# Designing a minibinder against an MnmC-like methyltransferase domain

Our target is a bacterial MnmC-like methyltransferase domain-containing protein.

Target sequence: MASKPVLTEDGSVTRFHPEYEEHYHSMCGAHKEALKRFVEPCRLIEVALQKGAIRFLDVGFGLGVNLGIALHELQSRAPKVSIEVVSLEKELLSLSDLRPHIASLPGKETSTLLEQLVVEGEVSNTGLKMELIQGDALEQVPLLPGEFDAIFLDPFSPKKNPEPWQAHFLGALWEVSSKGGILSTYSAAASVRMSLMRAGWEIGLGPRVGRKSSGTLASKGSVDPPLPALDPKQRRSLEKRLTE

Starting binder: MSRMAKIRRKVRQALLLFAGNLLKGKYGYTGEYLKAMRAMAYFIEAYDWSKIKTEEDAIEFAREVAKVLKENFGIDKEEEVKKVIEEIRKIFKE

In silico complex, binder last:
Amino acid sequence: MASKPVLTEDGSVTRFHPEYEEHYHSMCGAHKEALKRFVEPCRLIEVALQKGAIRFLDVGFGLGVNLGIALHELQSRAPKVSIEVVSLEKELLSLSDLRPHIASLPGKETSTLLEQLVVEGEVSNTGLKMELIQGDALEQVPLLPGEFDAIFLDPFSPKKNPEPWQAHFLGALWEVSSKGGILSTYSAAASVRMSLMRAGWEIGLGPRVGRKSSGTLASKGSVDPPLPALDPKQRRSLEKRLTE
Amino acid sequence: MSRMAKIRRKVRQALLLFAGNLLKGKYGYTGEYLKAMRAMAYFIEAYDWSKIKTEEDAIEFAREVAKVLKENFGIDKEEEVKKVIEEIRKIFKE
Repeated sequence: MASKPVLTEDGSVTRFHPEYEEHYHSMCGAHKEALKRFVEPCRLIEVALQKGAIRFLDVGFGLGVNLGIALHELQSRAPKVSIEVVSLEKELLSLSDLRPHIASLPGKETSTLLEQLVVEGEVSNTGLKMELIQGDALEQVPLLPGEFDAIFLDPFSPKKNPEPWQAHFLGALWEVSSKGGILSTYSAAASVRMSLMRAGWEIGLGPRVGRKSSGTLASKGSVDPPLPALDPKQRRSLEKRLTE
Repeated sequence: MSRMAKIRRKVRQALLLFAGNLLKGKYGYTGEYLKAMRAMAYFIEAYDWSKIKTEEDAIEFAREVAKVLKENFGIDKEEEVKKVIEEIRKIFKE
């Protein structure tokens, strides 16, 4: 199994041996998920290139991986586009707890920028504006001015933070979304999809990432190409509930 | 990040929360609140923050925010205005 990448001397990827295939998968799984769950389904690069600028909302900074991968992809694939991001986190981890995850990101520039964001709460450079707001997303989202071209909805603890799924919160996200803006979330729950629809979102099927179920995509108005369709039986069931 | 830039950021956030709490208190967490809060968020963001150079400048803008809330939304809460002004004073003292 000698064809697999060996990056020991780089330190950026820990997979170096075939019998560690499962370890490599686990170490890169979060990066793959950030790409497949958020960056690609939200059409982040395409929108950035089309508009010459991109502004996106990261609900749930977490370990910084979703934001970090999005930033790396934008800077690599849309280097002349202005980038703005607002990231929200209710319980931000310490820099020491975050550093191993930030250090695993592709590119030292991305890691440096995310460390600065955690320490300073903001980054403001030519063509890049980043803000990290510590607070309850339910309270913070309505306060945000302007519009977001994409929304990453990745709250850690639904049991401890049920507010992100409430119809009014999803309505607040709709209000701050640009026309044609896309929201992505892990959840495929009927209650979440109903709350998105009641809040005014047009919903679609999120991608299946690895062995996880499909999530949900939502857009403010129609998008081209259309969001992937839900199963027709499931969509009919949700639509019946909306009229009740 | 300059000290004044950090102060301006904290004052901006305090004013956004001040407006948000008052609007939420009047309208509840509803579509009416969300529409009103977007208007206030745009108003506060559109302010030329380079004009905030002293504690007194920030307090003057806080009173302007309160005036907009009173005139556009019928919210006249003097005790809450006093509270946000005291918070602004604390921000400048740190």

Every structure and binding outcome here is a computational prediction, not a measurement.

## Around the target's P142 and L143

We begin with Y29V, for which the model expects binding to fall sharply. In the starting design, our reference, the binder's Y29 reaches from a loop to lie against the target's L138, P142 and H168, and hydrogen-bonds to the L138 backbone. Valine has neither the ring nor the hydroxyl, which may be why the variant cannot be placed reliably on the target.

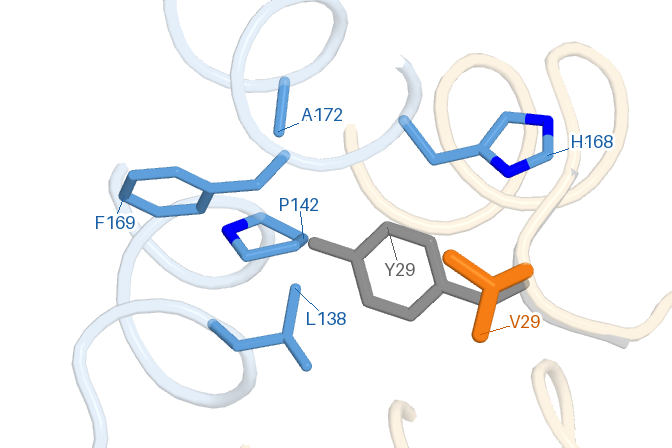
Y29V overlaid on the reference pose near L138, P142 and H168, with the old side chain gray, the new one orange and target residues blue. These views use one predicted model apiece and draw its polar contacts as dashes; the text goes by what most predictions agree on, which may be fewer bonds.

In the L16M variant, predicted recognition of the target is much poorer than in the reference. L16, on the binder's helix 1, rests against the target's L143, but with methionine no dependable binding mode emerges. Both side chains are hydrophobic, so leucine's branched shape probably matters.

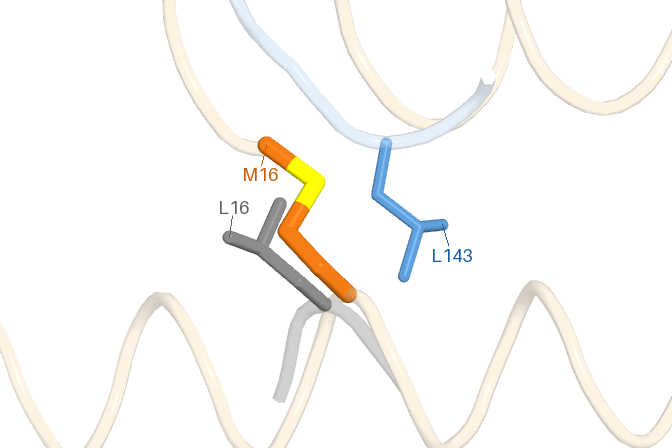
L16M beside the target's L143.

Under M1L+L17I+R38E, the modelled interface becomes far weaker, and its geometry uncertain. In the reference, the binder's M1 touches the target's E122, and L17 meets E139 and L143. R38, on helix 2, hydrogen-bonds to the target's G146 backbone and lies along E175 and V176. A negative charge beside E175 is a plausible culprit, though this step cannot separate the substitutions.

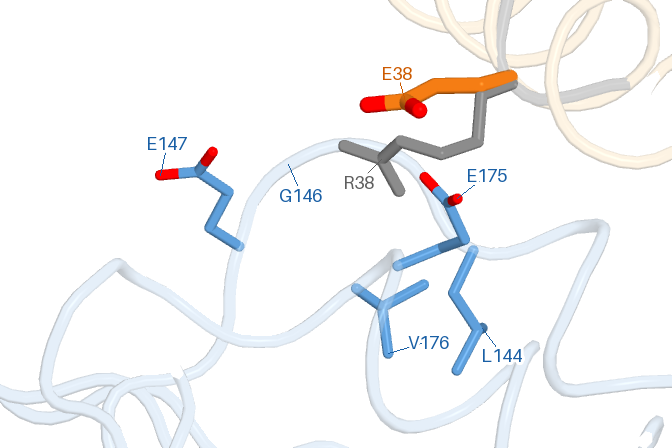
R38E overlaid on the reference pose near G146, E147, E175 and V176.

## Along the edges of the interface

For the starting complex, A46G is predicted to be a strongly affinity-reducing change. The binder's A46, on helix 2, has no steady contact with the target, yet the variant finds no convincing pose. Glycine can loosen a helix, but the contacts offer no explanation.

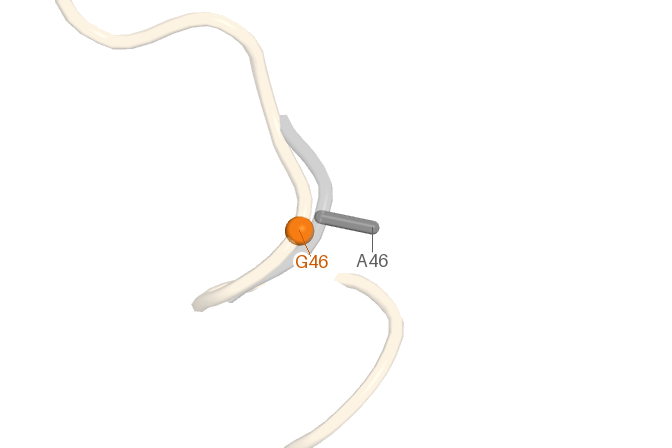
A46G overlaid on the reference pose, with no target residue close enough to draw.

Next comes A5R+E45S+F73Y, and the computed verdict is stabilizing for binding. On helix 1, A5 makes no lasting contact, whereas R5 forms a salt bridge with the target's E122. On helix 2, S45 keeps the contact that E45 has with the target's P145, and position 73, on helix 3, stays out of the interface. The salt bridge is an appealing explanation, but the credit belongs to the group. This variant becomes the reference.

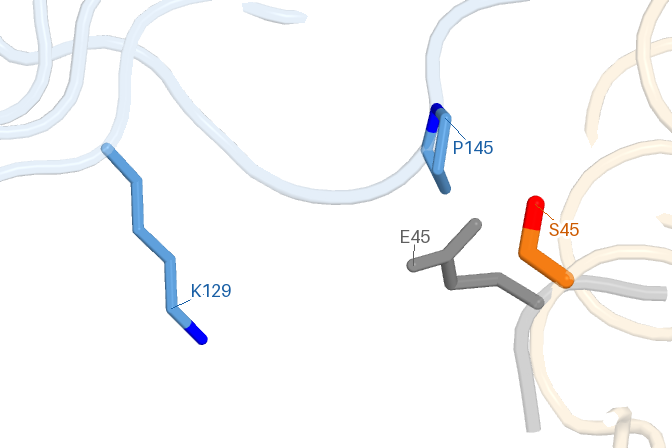
E45S near the target's K129 and P145.

Swapping in G31Q is expected to leave us with a stronger binder. G31, on helix 2, only grazes the target's H168, while glutamine reaches out to hydrogen-bond with E175. The binder's M1 also picks up a contact with E120. A polar side chain suits this acidic neighbour, and replacing glycine may steady the helix too. We carry G31Q forward.

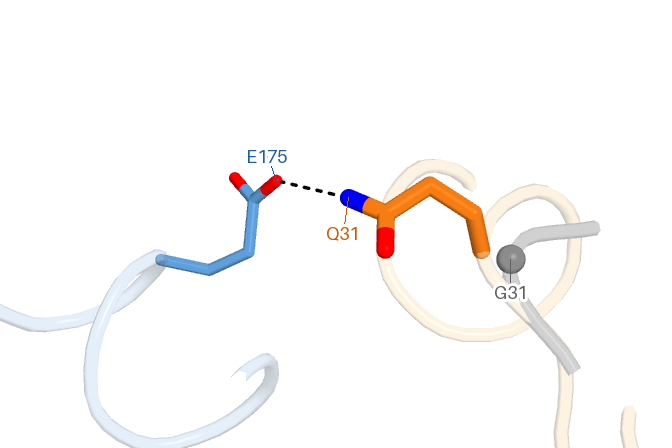
G31Q beside the target's E175.

## The facing surfaces of helices 1 and 2

For L16F, the model expects binding to drop steeply. The leucine's contact with the target's L143 gives way to a complex that cannot be modelled with confidence. Since both a flexible methionine and a bulky ring fare badly, I infer a snug site where hydrophobicity alone is not enough.

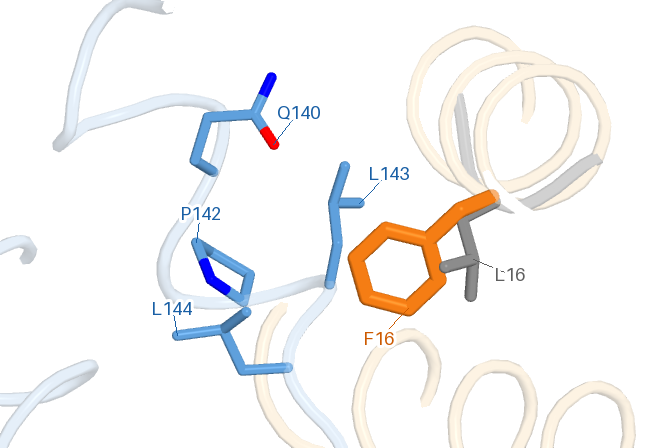
L16F overlaid on the reference pose near Q140, P142, L143 and L144.

We now return to A46G, and in this variant predicted recognition is improved over the reference. Position 46 still stays clear of the target, but the binder's nearby Y42 gains a hydrogen bond to the G146 backbone. The same substitution does badly in the starting design, so its effect seems to depend on the intervening changes. Perhaps, with serine now next door, glycine lets this part of helix 2 settle differently. We keep it.

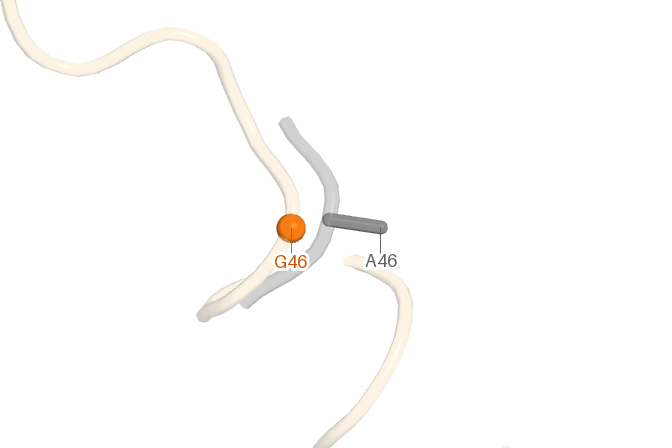
A46G, with no target residue near enough to be shown.

Under L34T, the predicted interface becomes much weaker. L34, on helix 2, sits against the target's P142 and A172. Threonine gives up both and touches E175 instead. The binder's R38 also gains contact with E175, while Y29 loses P142 and its hydrogen bond to L138. A short, polar side chain probably leaves this nonpolar patch poorly covered.

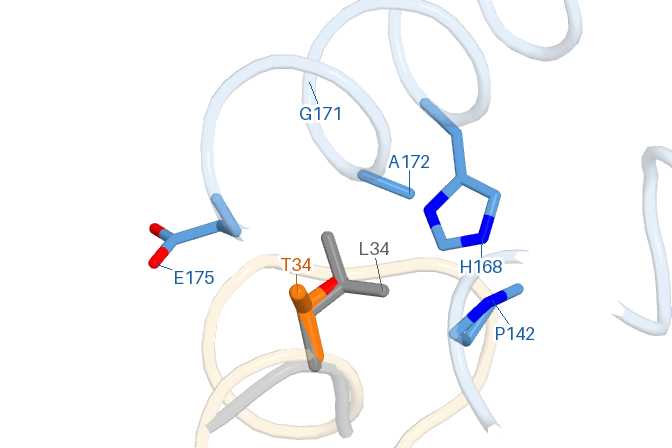
L34T among the target's P142, H168, A172 and E175.

In the modelled complex, L17W is a strongly affinity-reducing change. The binder's L17 now touches the target's L143, and tryptophan keeps that contact while adding E139. Elsewhere, though, R9 loses its contact with E122, and Y42 its hydrogen bond to G146. The large ring may nudge the whole binder out of position, so a local gain can come with distant costs.

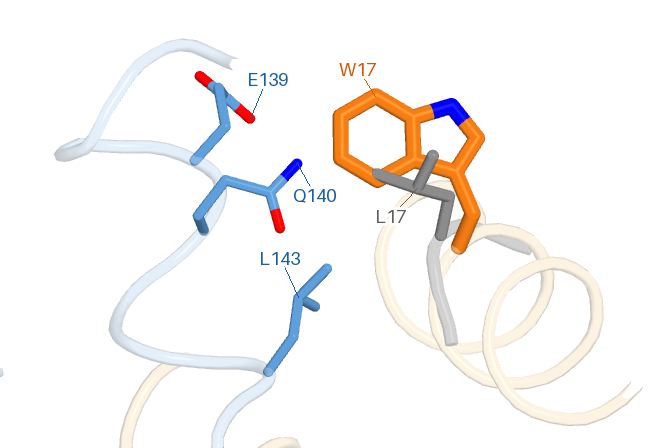
L17W near the target's E139, Q140 and L143.

With L34N, the predicted verdict is heavily destabilizing for binding. Where leucine covers the target's P142 and A172, asparagine yields no trustworthy arrangement of the two proteins. Together with threonine, this suggests that the site wants a sizeable nonpolar side chain.

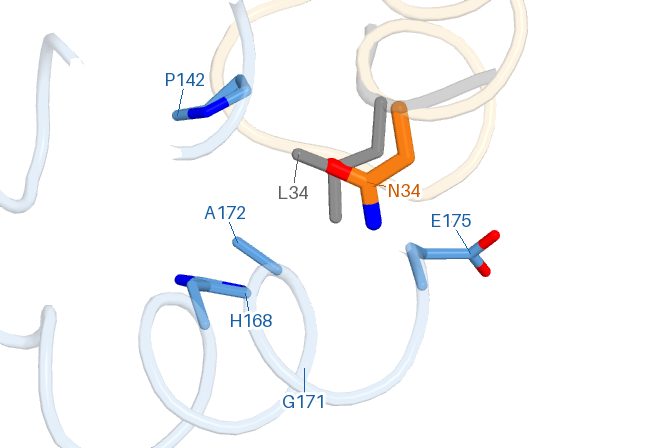
L34N overlaid on the reference pose near P142, H168, A172 and E175.

## The arginines and their neighbours

Swapping in R38L is predicted to leave a far weaker binder. In the current reference, R38 hydrogen-bonds to the backbone of the target's G146 and E175 and forms a salt bridge with E147. Leucine can do none of this, and the model no longer settles on a pose. This step isolates position 38, and it points to a need for arginine's long reach and charged, hydrogen-donating tip.

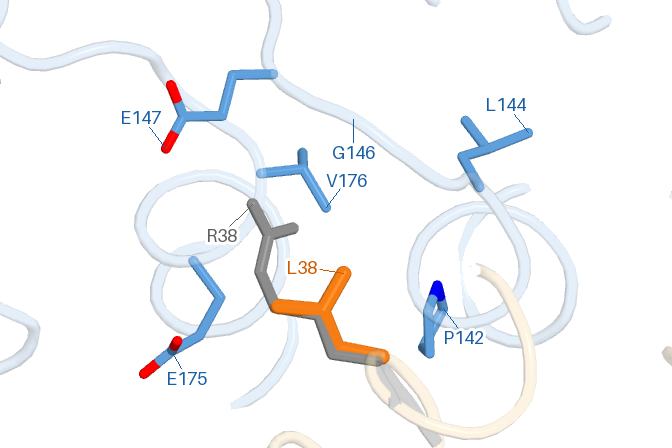
R38L overlaid on the reference pose near G146, E147 and E175.

For R9N+K24L+M37Q, the model expects a large fall in binding and gives no reliable placement. On helix 1 of the reference, R9 hydrogen-bonds to the backbone of the target's G121 and L132, lies against G121 and E122, and pairs with E131. K24 forms a salt bridge with E139, and M37, on helix 2, covers P142 and L143. The variant removes positive charges facing acidic residues and puts an amide on a nonpolar patch. Any of these could be responsible.

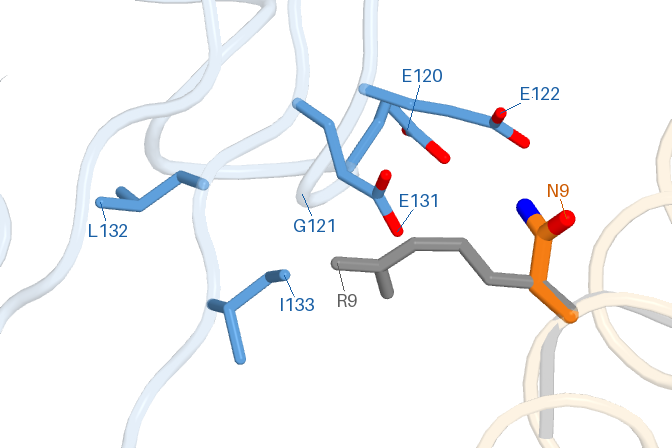
R9N overlaid on the reference pose near G121, E122, E131 and L132.

In the R5I+R9H+Y42W variant, computed recognition is far poorer than in the reference. Isoleucine loses R5's salt bridge with the target's E122, and histidine merely brushes E122 in place of R9's whole network. W42 still touches G146 but lacks tyrosine's hydrogen bond, while the binder's L17 gains contact with E139. The lost polar interactions probably explain the result, though we cannot apportion the blame.

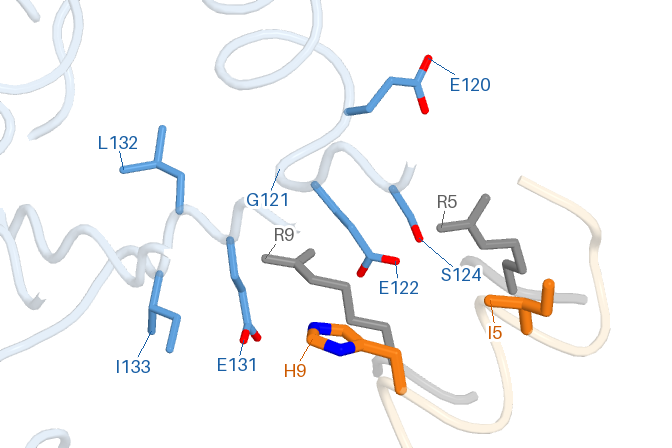
R9H and R5I near the target's G121, E122, E131 and L132.

Under M37A, the interface is predicted to become stronger. Methionine touches the target's P142 and L143, and alanine keeps only P142. The binder's L34 gains contact with H168, and R38 a hydrogen bond to the L144 backbone. Meanwhile L17 leaves L143, and Y29 loses P142 and its bond to L138, so those contacts appear dispensable here. A smaller side chain may let helix 2 seat itself better. This variant becomes the reference.

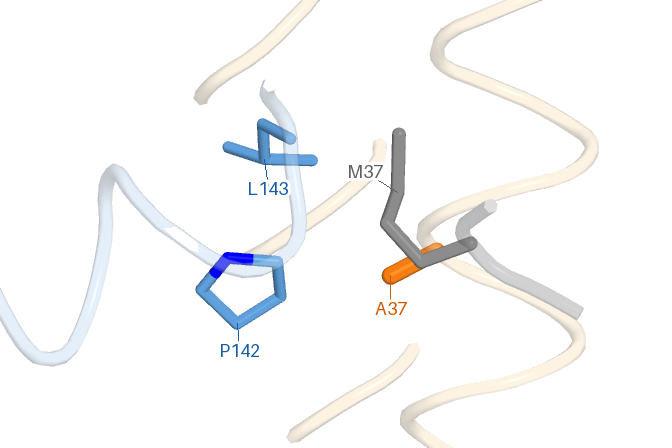
M37A beside the target's P142 and L143.

## What the target asks of a binder

The best design overall carries A5R+G31Q+M37A+E45S+A46G+F73Y. It is predicted to bind far better than the starting design, with a confidently modelled interface.

Its sequence: MSRMRKIRRKVRQALLLFAGNLLKGKYGYTQEYLKAARAMAYFISGYDWSKIKTEEDAIEFAREVAKVLKENYGIDKEEEVKKVIEEIRKIFKE

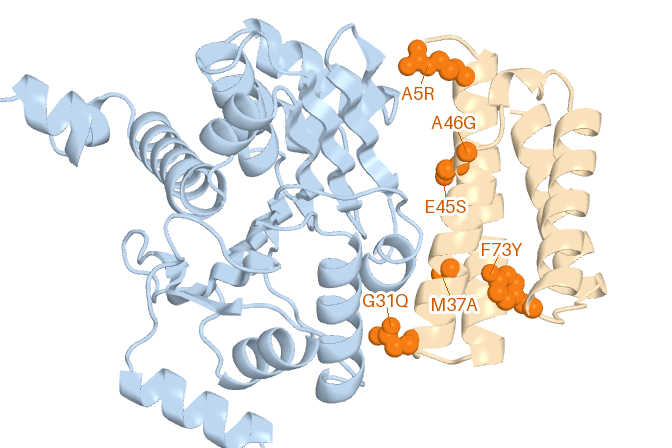
The whole final complex, with the target pale blue, the binder pale orange and side chains that differ from the start as orange spheres.

The predictions favor a closely fitted nonpolar centre. That means leucine at binder position 16 against the target's L143, leucine at 34 against P142, H168 and A172, and a small alanine at 37 over P142, with Y33 and A41 alongside. They also favor tyrosine at 29, which in the best design lies against W165 and H168 and hydrogen-bonds to E139.

Around that centre, the modelled binder meets the target's acidic residues with positive charge: R5 with E122, K6 with E120, R9 and R12 with E131, and K24 with E139. These pairings are not tested one at a time. Hydrogen bonds complete the interface, from Q13 to the target's Q140, and to the target's backbone from R9 at G121 and L132, R38 at L144 and G146, and Y42 at G146. Glutamine at 31 is favored too, although its bond to E175 does not persist in the best design, and glycine at 46 helps only in the later background.

The predictions argue against methionine or phenylalanine at 16, tryptophan at 17, valine at 29, short polar residues at 34, and giving up the arginine at 38. With less certainty, since the evidence comes from combined substitutions, they also argue against stripping positive charge from helix 1.